Student: The site on this target, an IrrE N-terminal-like domain-containing protein from Bacteroidota, has a phenylalanine in a loop beside several acidic residues. The binder is a 65-residue minibinder.

Target: MNSIQHAQNLLSEIGWESPSDFTLLEIANYLNINIKEVPISGSQGRILINGNSAIITIDSGLTHEGKKNFVIAHEIGHFLMHKSLISIFSDTEKTLSDWHTKGPHENEANSFATELLMPFVAFKSFINKKKLSLNLIEKASEYFNTSILATFLRYVDIGDFPAMVVYMENNKIIWKKHSHDFPLTFLNIGSQVPEYTVAGDYFTRGNREEKPEKIEAIEWFANDFNIKYNKNLILWEQCYKVSSKGLISCIWTE

Starting binder: SREERFREILEEIREAIEKGPPDSENVKRIIKLLAELKKVARGNPENQEKLKKIYEAVHKYMEKR

Predicted starting complex, target first:
């Protein structure tokens, strides 16, 4: 059974159909998992498994509810899928800002957490017959109690419109994730953020726009060989600060 | 009948809540019964209202743990 199936089976077993049915704390209670918030260093969360029970410890300094929920759901994933493989889990950081650096078991726990918090059927129902917009993502984030980044990544994975997220630090592209149907995909990872994009404007002039802006696709994708077939393509772009260092660009088609 | 099954499950949940403080076995049993009750109640407005009330009771029971 894969990580997504584990999450789906849990939600089916408890009769979950929407976030109003059970809080994440109540799901943990069902699994005989106690959750404690204490100051911890070196990680955002830990799990101690003892037979058919466990204690999840969450860093009390983690104040964002959506990020906290993801850490809890991630540790529940370890409880259900990895209990027999590891007697002690020690995690350094469990934010989506580190998406690309996780090992196989951490990737499974992240996939489990995503499905548990934003199940395929519920997410598709929520976005049905709605155009992609940041307002849609903000409302989904509130409904599922997830961060903007986690919610947009879910949309990239299963949404109805082509979309991409680009994560940046210090005016450099660190990683990207795109929907399978996004028309342009090549970015030089590690290169400087293109100057004439919303993200480029943020890093060079410190501007923060509260609304999406239209940009020409060539401003982001000049090095993609398919740009010659998409020279007149217009994209929407909007940025979000996701940490003290991290900026994301949310990019989608019309 | 679905009505008879609904009443049977609802009574089982009520009895389990009344038998004392929640432990992991009781919470697990009650939530599984609640999931079945929800399936049986589908499409019946009177049973949907009763389902809402028992949900509230189950949530309060879980808070005591």
């Amino acid at each position: 059974m894969n990580s997504i199936q584990h999450a789906q089976n849990l939600l089916s077993e408890i009769g979950w159909e929407s976030p109003s049915d059970f809080t994440l704390l109540e799901i943990a209670n069902y699994l005989n998992i106690n959750i404690k918030e204490v100051p911890i260093s070196g990680s955002q969360g830990r799990i101690l498994i003892n037979g058919n029970s466990a204690i999840i410890t969450i860093d009390s300094g983690l104040t964002h509810e959506g990020k906290k929920n993801f850490v809890i759901a991630h540790e529940i994933g370890h409880f259900l899928m990895h209990k027999s493989l590891i007697s002690i889990f020690s995690d350094t950081e469990k934010t989506l800002s580190d998406w690309h650096t996780k090992g196989p078991h951490e990737n499974e726990a992240n996939s489990f957490a995503t499905e548990l918090l934003m199940p395929f059927v519920a997410f598709k129902s929520f976005i049905n017959k709605k155009k992609l917009s940041l307002n849609l993502i903000e409302k989904a984030s509130e409904y599922f109690n997830t961060s903007i980044l986690a919610t947009f990544l879910r949309y990239v994975d299963i949404g109805d419109f082509p979309a991409m997220v680009v994560y940046m630090e210090n005016n450099k592209i660190i990683w990207k994730k795109h929907s399978h149907d996004f028309p342009l995909t090549f970015l030089n990872i590690g290169s400087q953020v293109p100057e004439y994009t919303v993200a480029g404007d943020y890093f060079t002039r410190g501007n923060r726009e509260e609304k999406p802006e239209k940009i020409e696709a060539i401003e982001w994708f000049a090095n993609d060989f398919n740009i010659k077939y998409n020279k007149n393509l217009i994209l929407w772009e909007q940025c979000y600060k996701v940490s003290s260092k991290g900026l994301i660009s949310c990019i989608w088609t019309e | 009948s679905r009505e008879e099954r609904f009443r049977e499950i609802l009574e089982e949940i009520r009895e389990a809540i009344e038998k004392g403080p929640p432990d992991s076995e009781n919470v697990k049993r009650i939530i599984k019964l609640l999931a079945e009750l929800k399936k049986v109640a589908r499409g019946n407005p009177e049973n949907q209202e009763k389902l809402k009330k028992i949900y509230e009771a189950v949530h309060k029971y879980m808070e005591k743990r």

How does the binder meet that phenylalanine?

Tutor: Its Ile31, Leu34, Tyr55 and His59 gather around that residue, target Phe22. The structures and changes in binding we discuss all come from computation, not measurement.

Student: Binder Met62, in helix 3, rests against target Glu26 and Asn29, and its backbone hydrogen-bonds to Asn29. What does p.Met62Phe do?

Tutor: It is predicted to strengthen binding and joins the working design. Phe62 keeps only the Glu26 contact. Binder Val27 now reaches target Asn29, while binder Lys32 trades its salt bridge with target Glu13 for packing against Tyr30. The ring may favor a better overall fit.

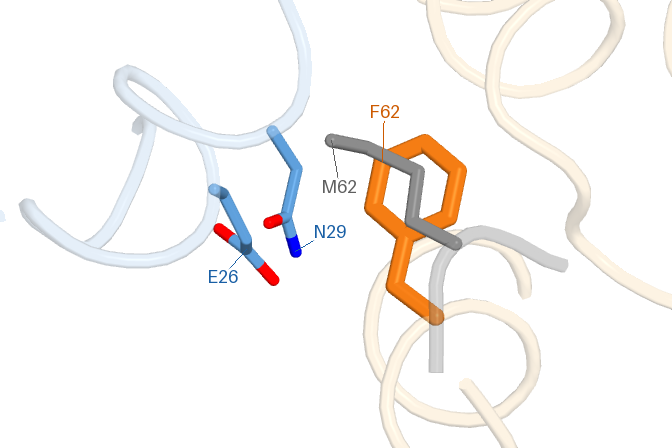
The p.Met62Phe edit, with the old side chain gray, the new one orange, and target Glu26 and Asn29 blue. In every panel, a dashed line is a polar contact in that particular model; the text goes by what most predictions agree on, which may be fewer bonds.

Student: Binder Lys38, in helix 2, forms salt bridges with target Glu17 and Asp21 and hydrogen-bonds to Gly15's backbone. What about p.Lys38Gln?

Tutor: This variant is predicted to bind far more weakly, with no reliable placement on the target. Glutamine can donate hydrogen bonds, but this acidic patch probably needs a positive charge.

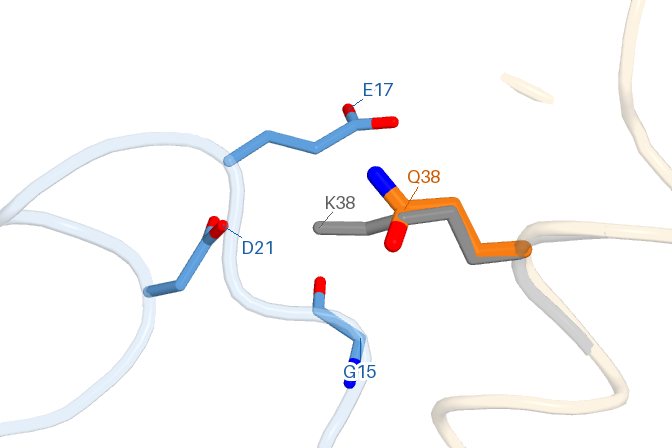
The p.Lys38Gln variant overlaid on the earlier pose, with target Gly15, Glu17 and Asp21.

Student: Binder His59, in helix 3, touches target Phe22 and hydrogen-bonds to Glu26 and Asp21's backbone. And p.His59Asn?

Tutor: It is predicted to weaken binding greatly. Asn59 makes no lasting contact, and the binder shifts, its Leu34 leaving target Phe22. Asparagine seems too small to combine histidine's packing and hydrogen bonding.

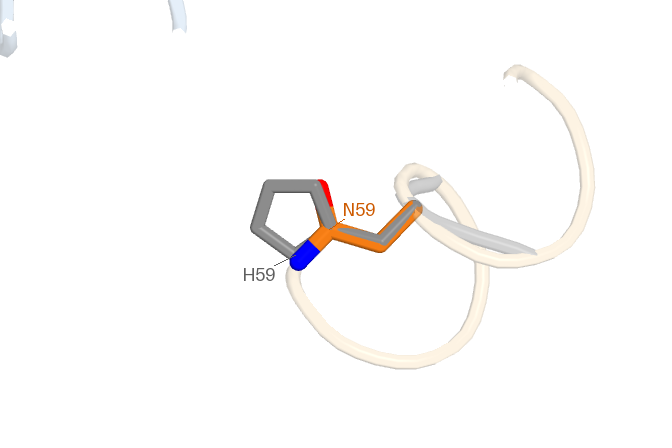
The p.His59Asn edit, with the old binder overlaid on the new pose.

Student: Binder Ile31, in helix 2, nestles among target Ile14, Phe22 and Tyr30. How does p.Ile31Leu fare?

Tutor: It is predicted to bind much more weakly, and no convincing pose emerges. Leucine is similarly hydrophobic but branches farther from the backbone, so shape probably matters here.

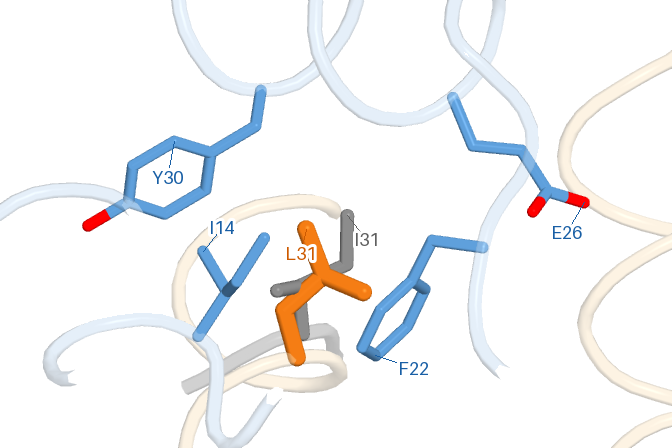
The p.Ile31Leu edit with target Ile14, Phe22, Glu26 and Tyr30.

Student: What about p.His59Lys, replacing the ring that meets target Asp21, Phe22 and Glu26?

Tutor: Predicted binding is far weaker. The binder shifts, and Lys59 only grazes target Leu25. Despite the nearby acids, a flexible positive chain apparently cannot replace histidine's compact ring.

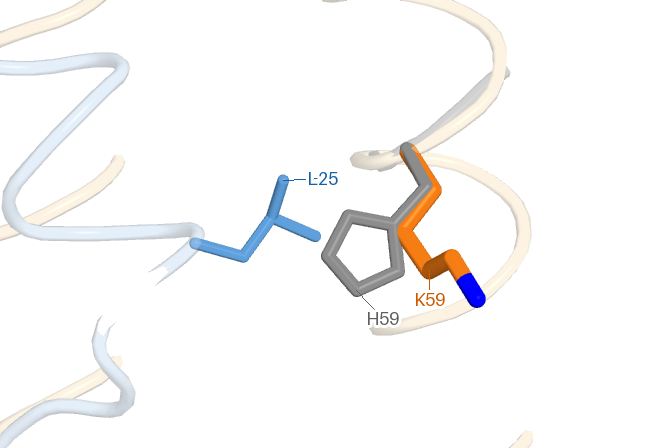
The p.His59Lys edit near target Leu25, with the old binder overlaid on the new pose.

Student: Binder Phe62 lies against target Glu26. What happens with p.Phe62Lys?

Tutor: It is predicted to weaken binding sharply, leaving the pose uncertain. A neighboring glutamate does not guarantee a salt bridge; nonpolar packing against its side chain may matter more.

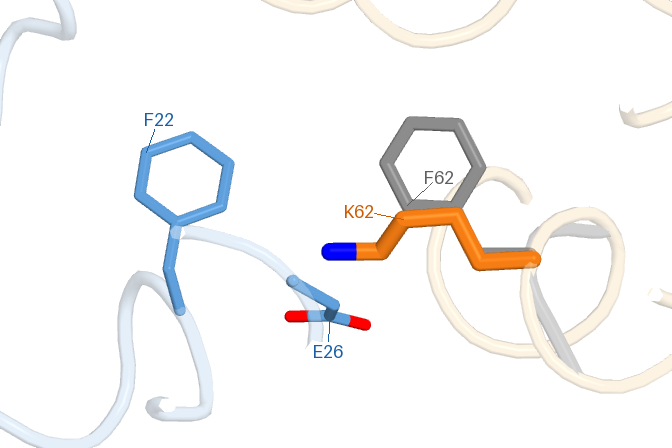
The p.Phe62Lys variant overlaid on the earlier pose, with target Phe22 and Glu26.

Student: And p.Lys38Gly, at the lysine linking target Gly15, Glu17 and Asp21?

Tutor: The variant is predicted to bind far more weakly and has no dependable pose. Glycine offers nothing to the acids and may also loosen the helix.

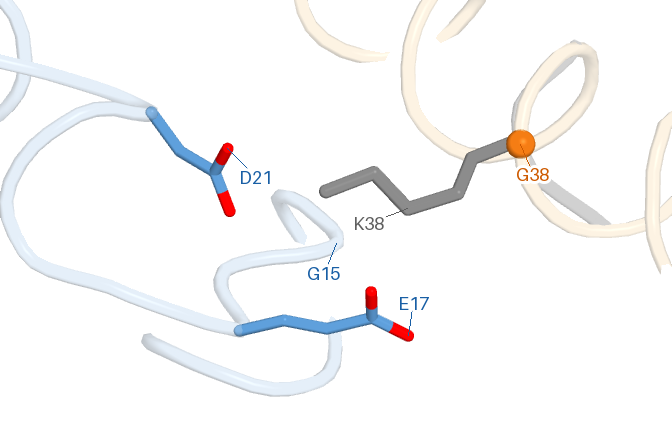
The p.Lys38Gly variant overlaid on the earlier pose, with target Gly15, Glu17 and Asp21.

Student: That lysine also packs against target Glu17. What does p.Lys38Leu do?

Tutor: It is predicted to weaken binding greatly, again without a trustworthy pose. Leucine suits helices and supplies nonpolar bulk, so the missing charged tip is the likelier problem.

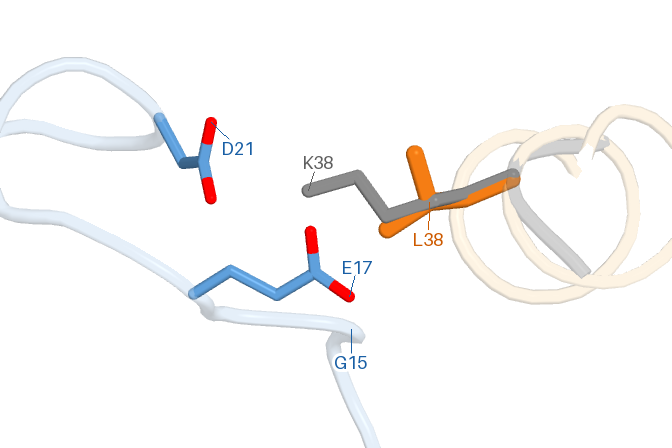
The p.Lys38Leu variant overlaid on the earlier pose, with target Gly15, Glu17 and Asp21.

Student: Binder Tyr55, in helix 3, leans on target Asp21 and Phe22. How about p.Tyr55Lys?

Tutor: It is predicted to bind much more weakly. Lys55 forms a salt bridge with Asp21, but neither it nor binder His59 now packs against Phe22. Covering that ring seems worth more than the added charge pair.

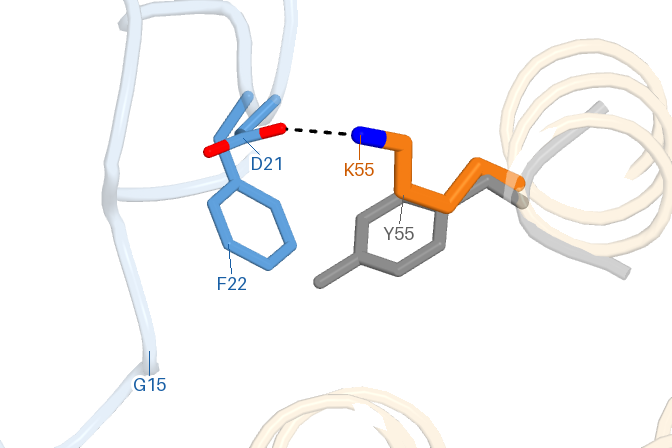
The p.Tyr55Lys edit with target Gly15, Asp21 and Phe22.

Student: Binder Ser24, in helix 2, now just brushes target Asn32. What comes of p.Ser24Phe?

Tutor: This variant is predicted to bind more tightly and becomes the working design. Phe24 spreads across target Asn29, Asn32, Ile33 and Asn34. Asparagine's amide is flat, so this largely polar surface can plausibly accommodate an aromatic face.

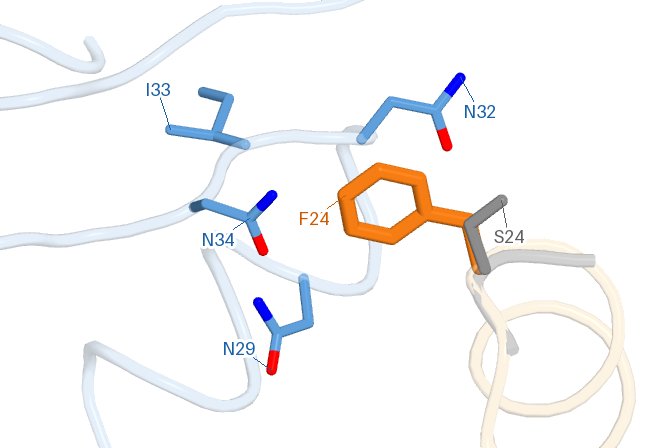
The p.Ser24Phe edit with target Asn29, Asn32, Ile33 and Asn34.

Student: Returning to the binder's ring against target Glu26, what about p.Phe62Ser?

Tutor: It is predicted to weaken binding greatly. Ser62 touches and hydrogen-bonds to Glu26, while binder Arg65 stops packing against target Asn29. Together with methionine and lysine, this suggests that the position favors nonpolar bulk.

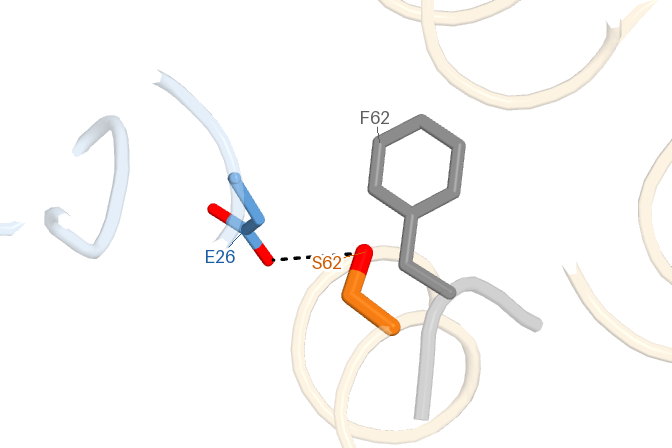
The p.Phe62Ser edit with target Glu26.

Student: Binder Phe24 covers target Asn29 and Asn32 through Asn34. And p.Phe24Thr?

Tutor: The variant is predicted to bind more weakly. Thr24 reaches only Asn32, hydrogen-bonding to it, and binder Arg65 loses a hydrogen bond to target Asn34. The new bond probably cannot repay the lost coverage.

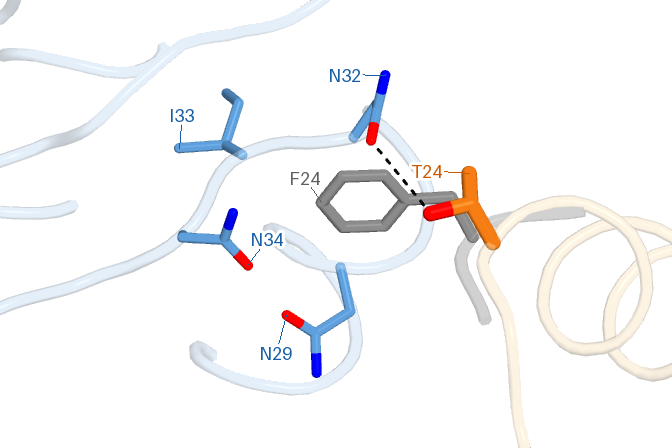
The p.Phe24Thr edit with target Asn29, Asn32, Ile33 and Asn34.

Student: Binder Lys28, in helix 2, rests on target Tyr30. What does p.Lys28Val do?

Tutor: Predicted binding is essentially unchanged, and the working design keeps lysine. Val28 still touches Tyr30, although binder Arg65 loses its hydrogen bond to target Asn34. The contact seems to need carbon surface more than charge.

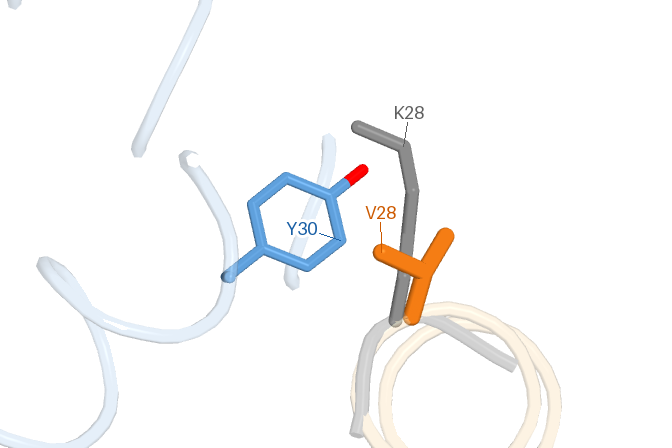
The p.Lys28Val edit with target Tyr30.

Student: How does p.Lys38His fare, where lysine engages target Gly15, Glu17 and Asp21?

Tutor: It is predicted to bind far more weakly, and its placement is unresolved. Histidine is shorter and mostly uncharged at neutral pH, so it probably cannot bridge the acids.

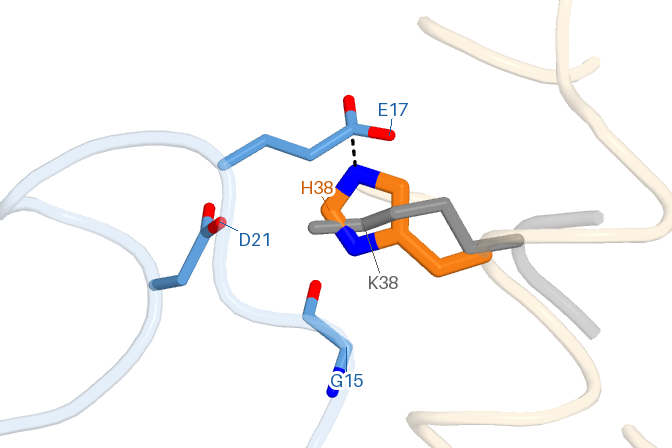
The p.Lys38His variant overlaid on the earlier pose, with target Gly15, Glu17 and Asp21.

Student: And p.Phe24Leu, replacing the ring over target Asn29, Asn32, Ile33 and Asn34?

Tutor: That is predicted to weaken binding greatly. Leu24 touches only Asn32, and binder Val27, Lys32 and Ala35 lose their packing against the target. Hydrophobicity alone seems insufficient without a broad, flat ring.

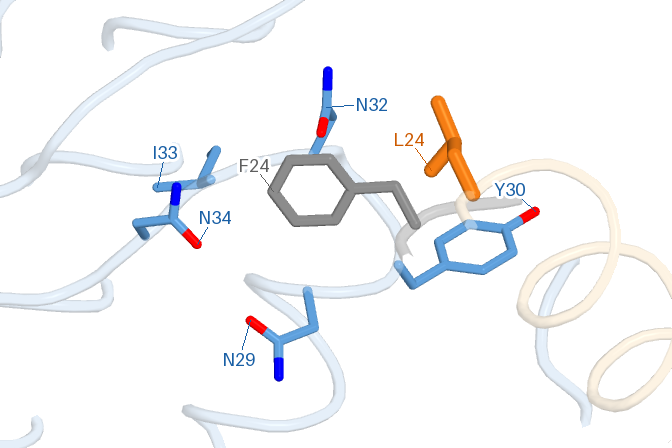
The p.Phe24Leu edit with target Asn29, Tyr30, Asn32, Ile33 and Asn34.

Student: Arg65, at the binder's tail, touches target Asn29 and hydrogen-bonds to it and Asn34. What about p.Arg65Glu?

Tutor: It is predicted to bind more weakly. Glu65 holds no stable contact. It lacks arginine's reach and side-chain hydrogen-bond donors, and the acidic site may repel it.

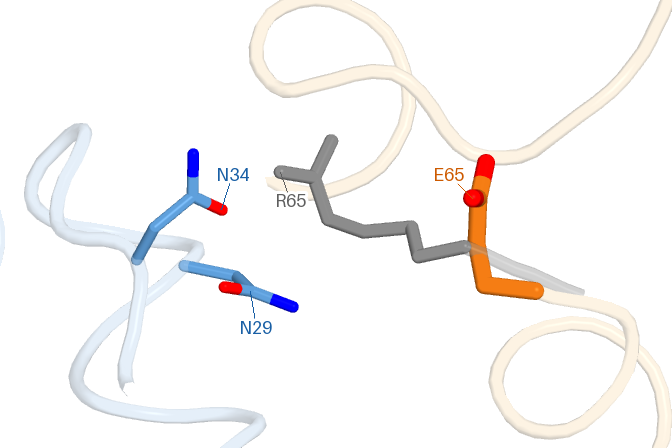
The p.Arg65Glu edit with target Asn29 and Asn34.

Student: Binder Leu34, in helix 2, sits against target Phe22. What follows from p.Leu34Trp?

Tutor: Binding is predicted to be much weaker. Trp34 still touches Phe22, but binder Tyr55 loses that contact and picks up target Ser20. The larger ring probably crowds its neighbor.

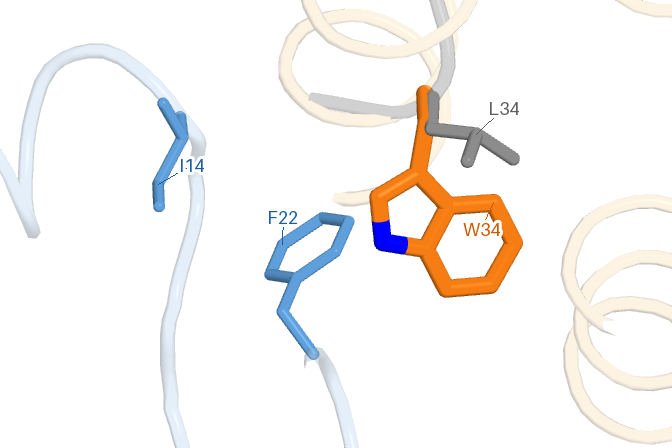
The p.Leu34Trp edit with target Ile14 and Phe22.

Student: Which design comes out best overall?

Tutor: The one carrying p.Ser24Phe + p.Met62Phe. It is predicted to bind far more tightly than the start, with a confidently modelled interface.

Final binder: SREERFREILEEIREAIEKGPPDFENVKRIIKLLAELKKVARGNPENQEKLKKIYEAVHKYFEKR

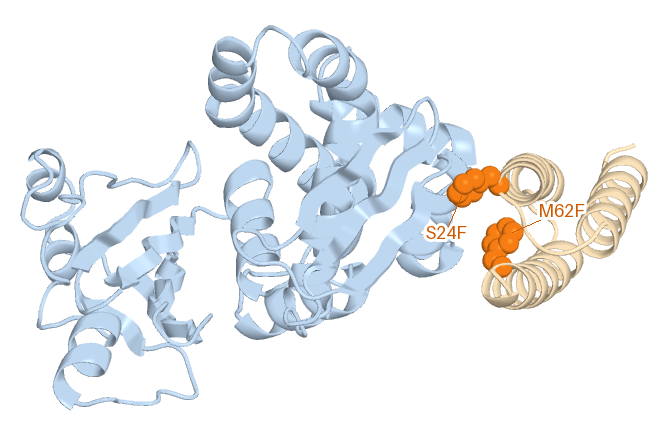
The final complex, with the target pale blue, the binder pale orange and the changed side chains as orange spheres.

Student: So what does this target want from a binder?

Tutor: The predictions favor a close fit around target Phe22: isoleucine at binder position 31, a modest hydrophobic side chain at 34, tyrosine's ring at 55, and histidine at 59 for both packing and hydrogen bonds. They favor a long, positive lysine at 38 for target Glu17 and Asp21. Phenylalanine suits position 24, over the target's asparagine-rich patch, and position 62, against target Glu26. Arginine at 65 supplies hydrogen bonds, while 28 accepts lysine or valine.

They disfavor removing the charge at 38, reversing it at 65, changing the branching at 31 or crowding 34. They also disfavor swapping the interface rings for smaller or flexible side chains, even when the swap offers a new hydrogen bond or salt bridge.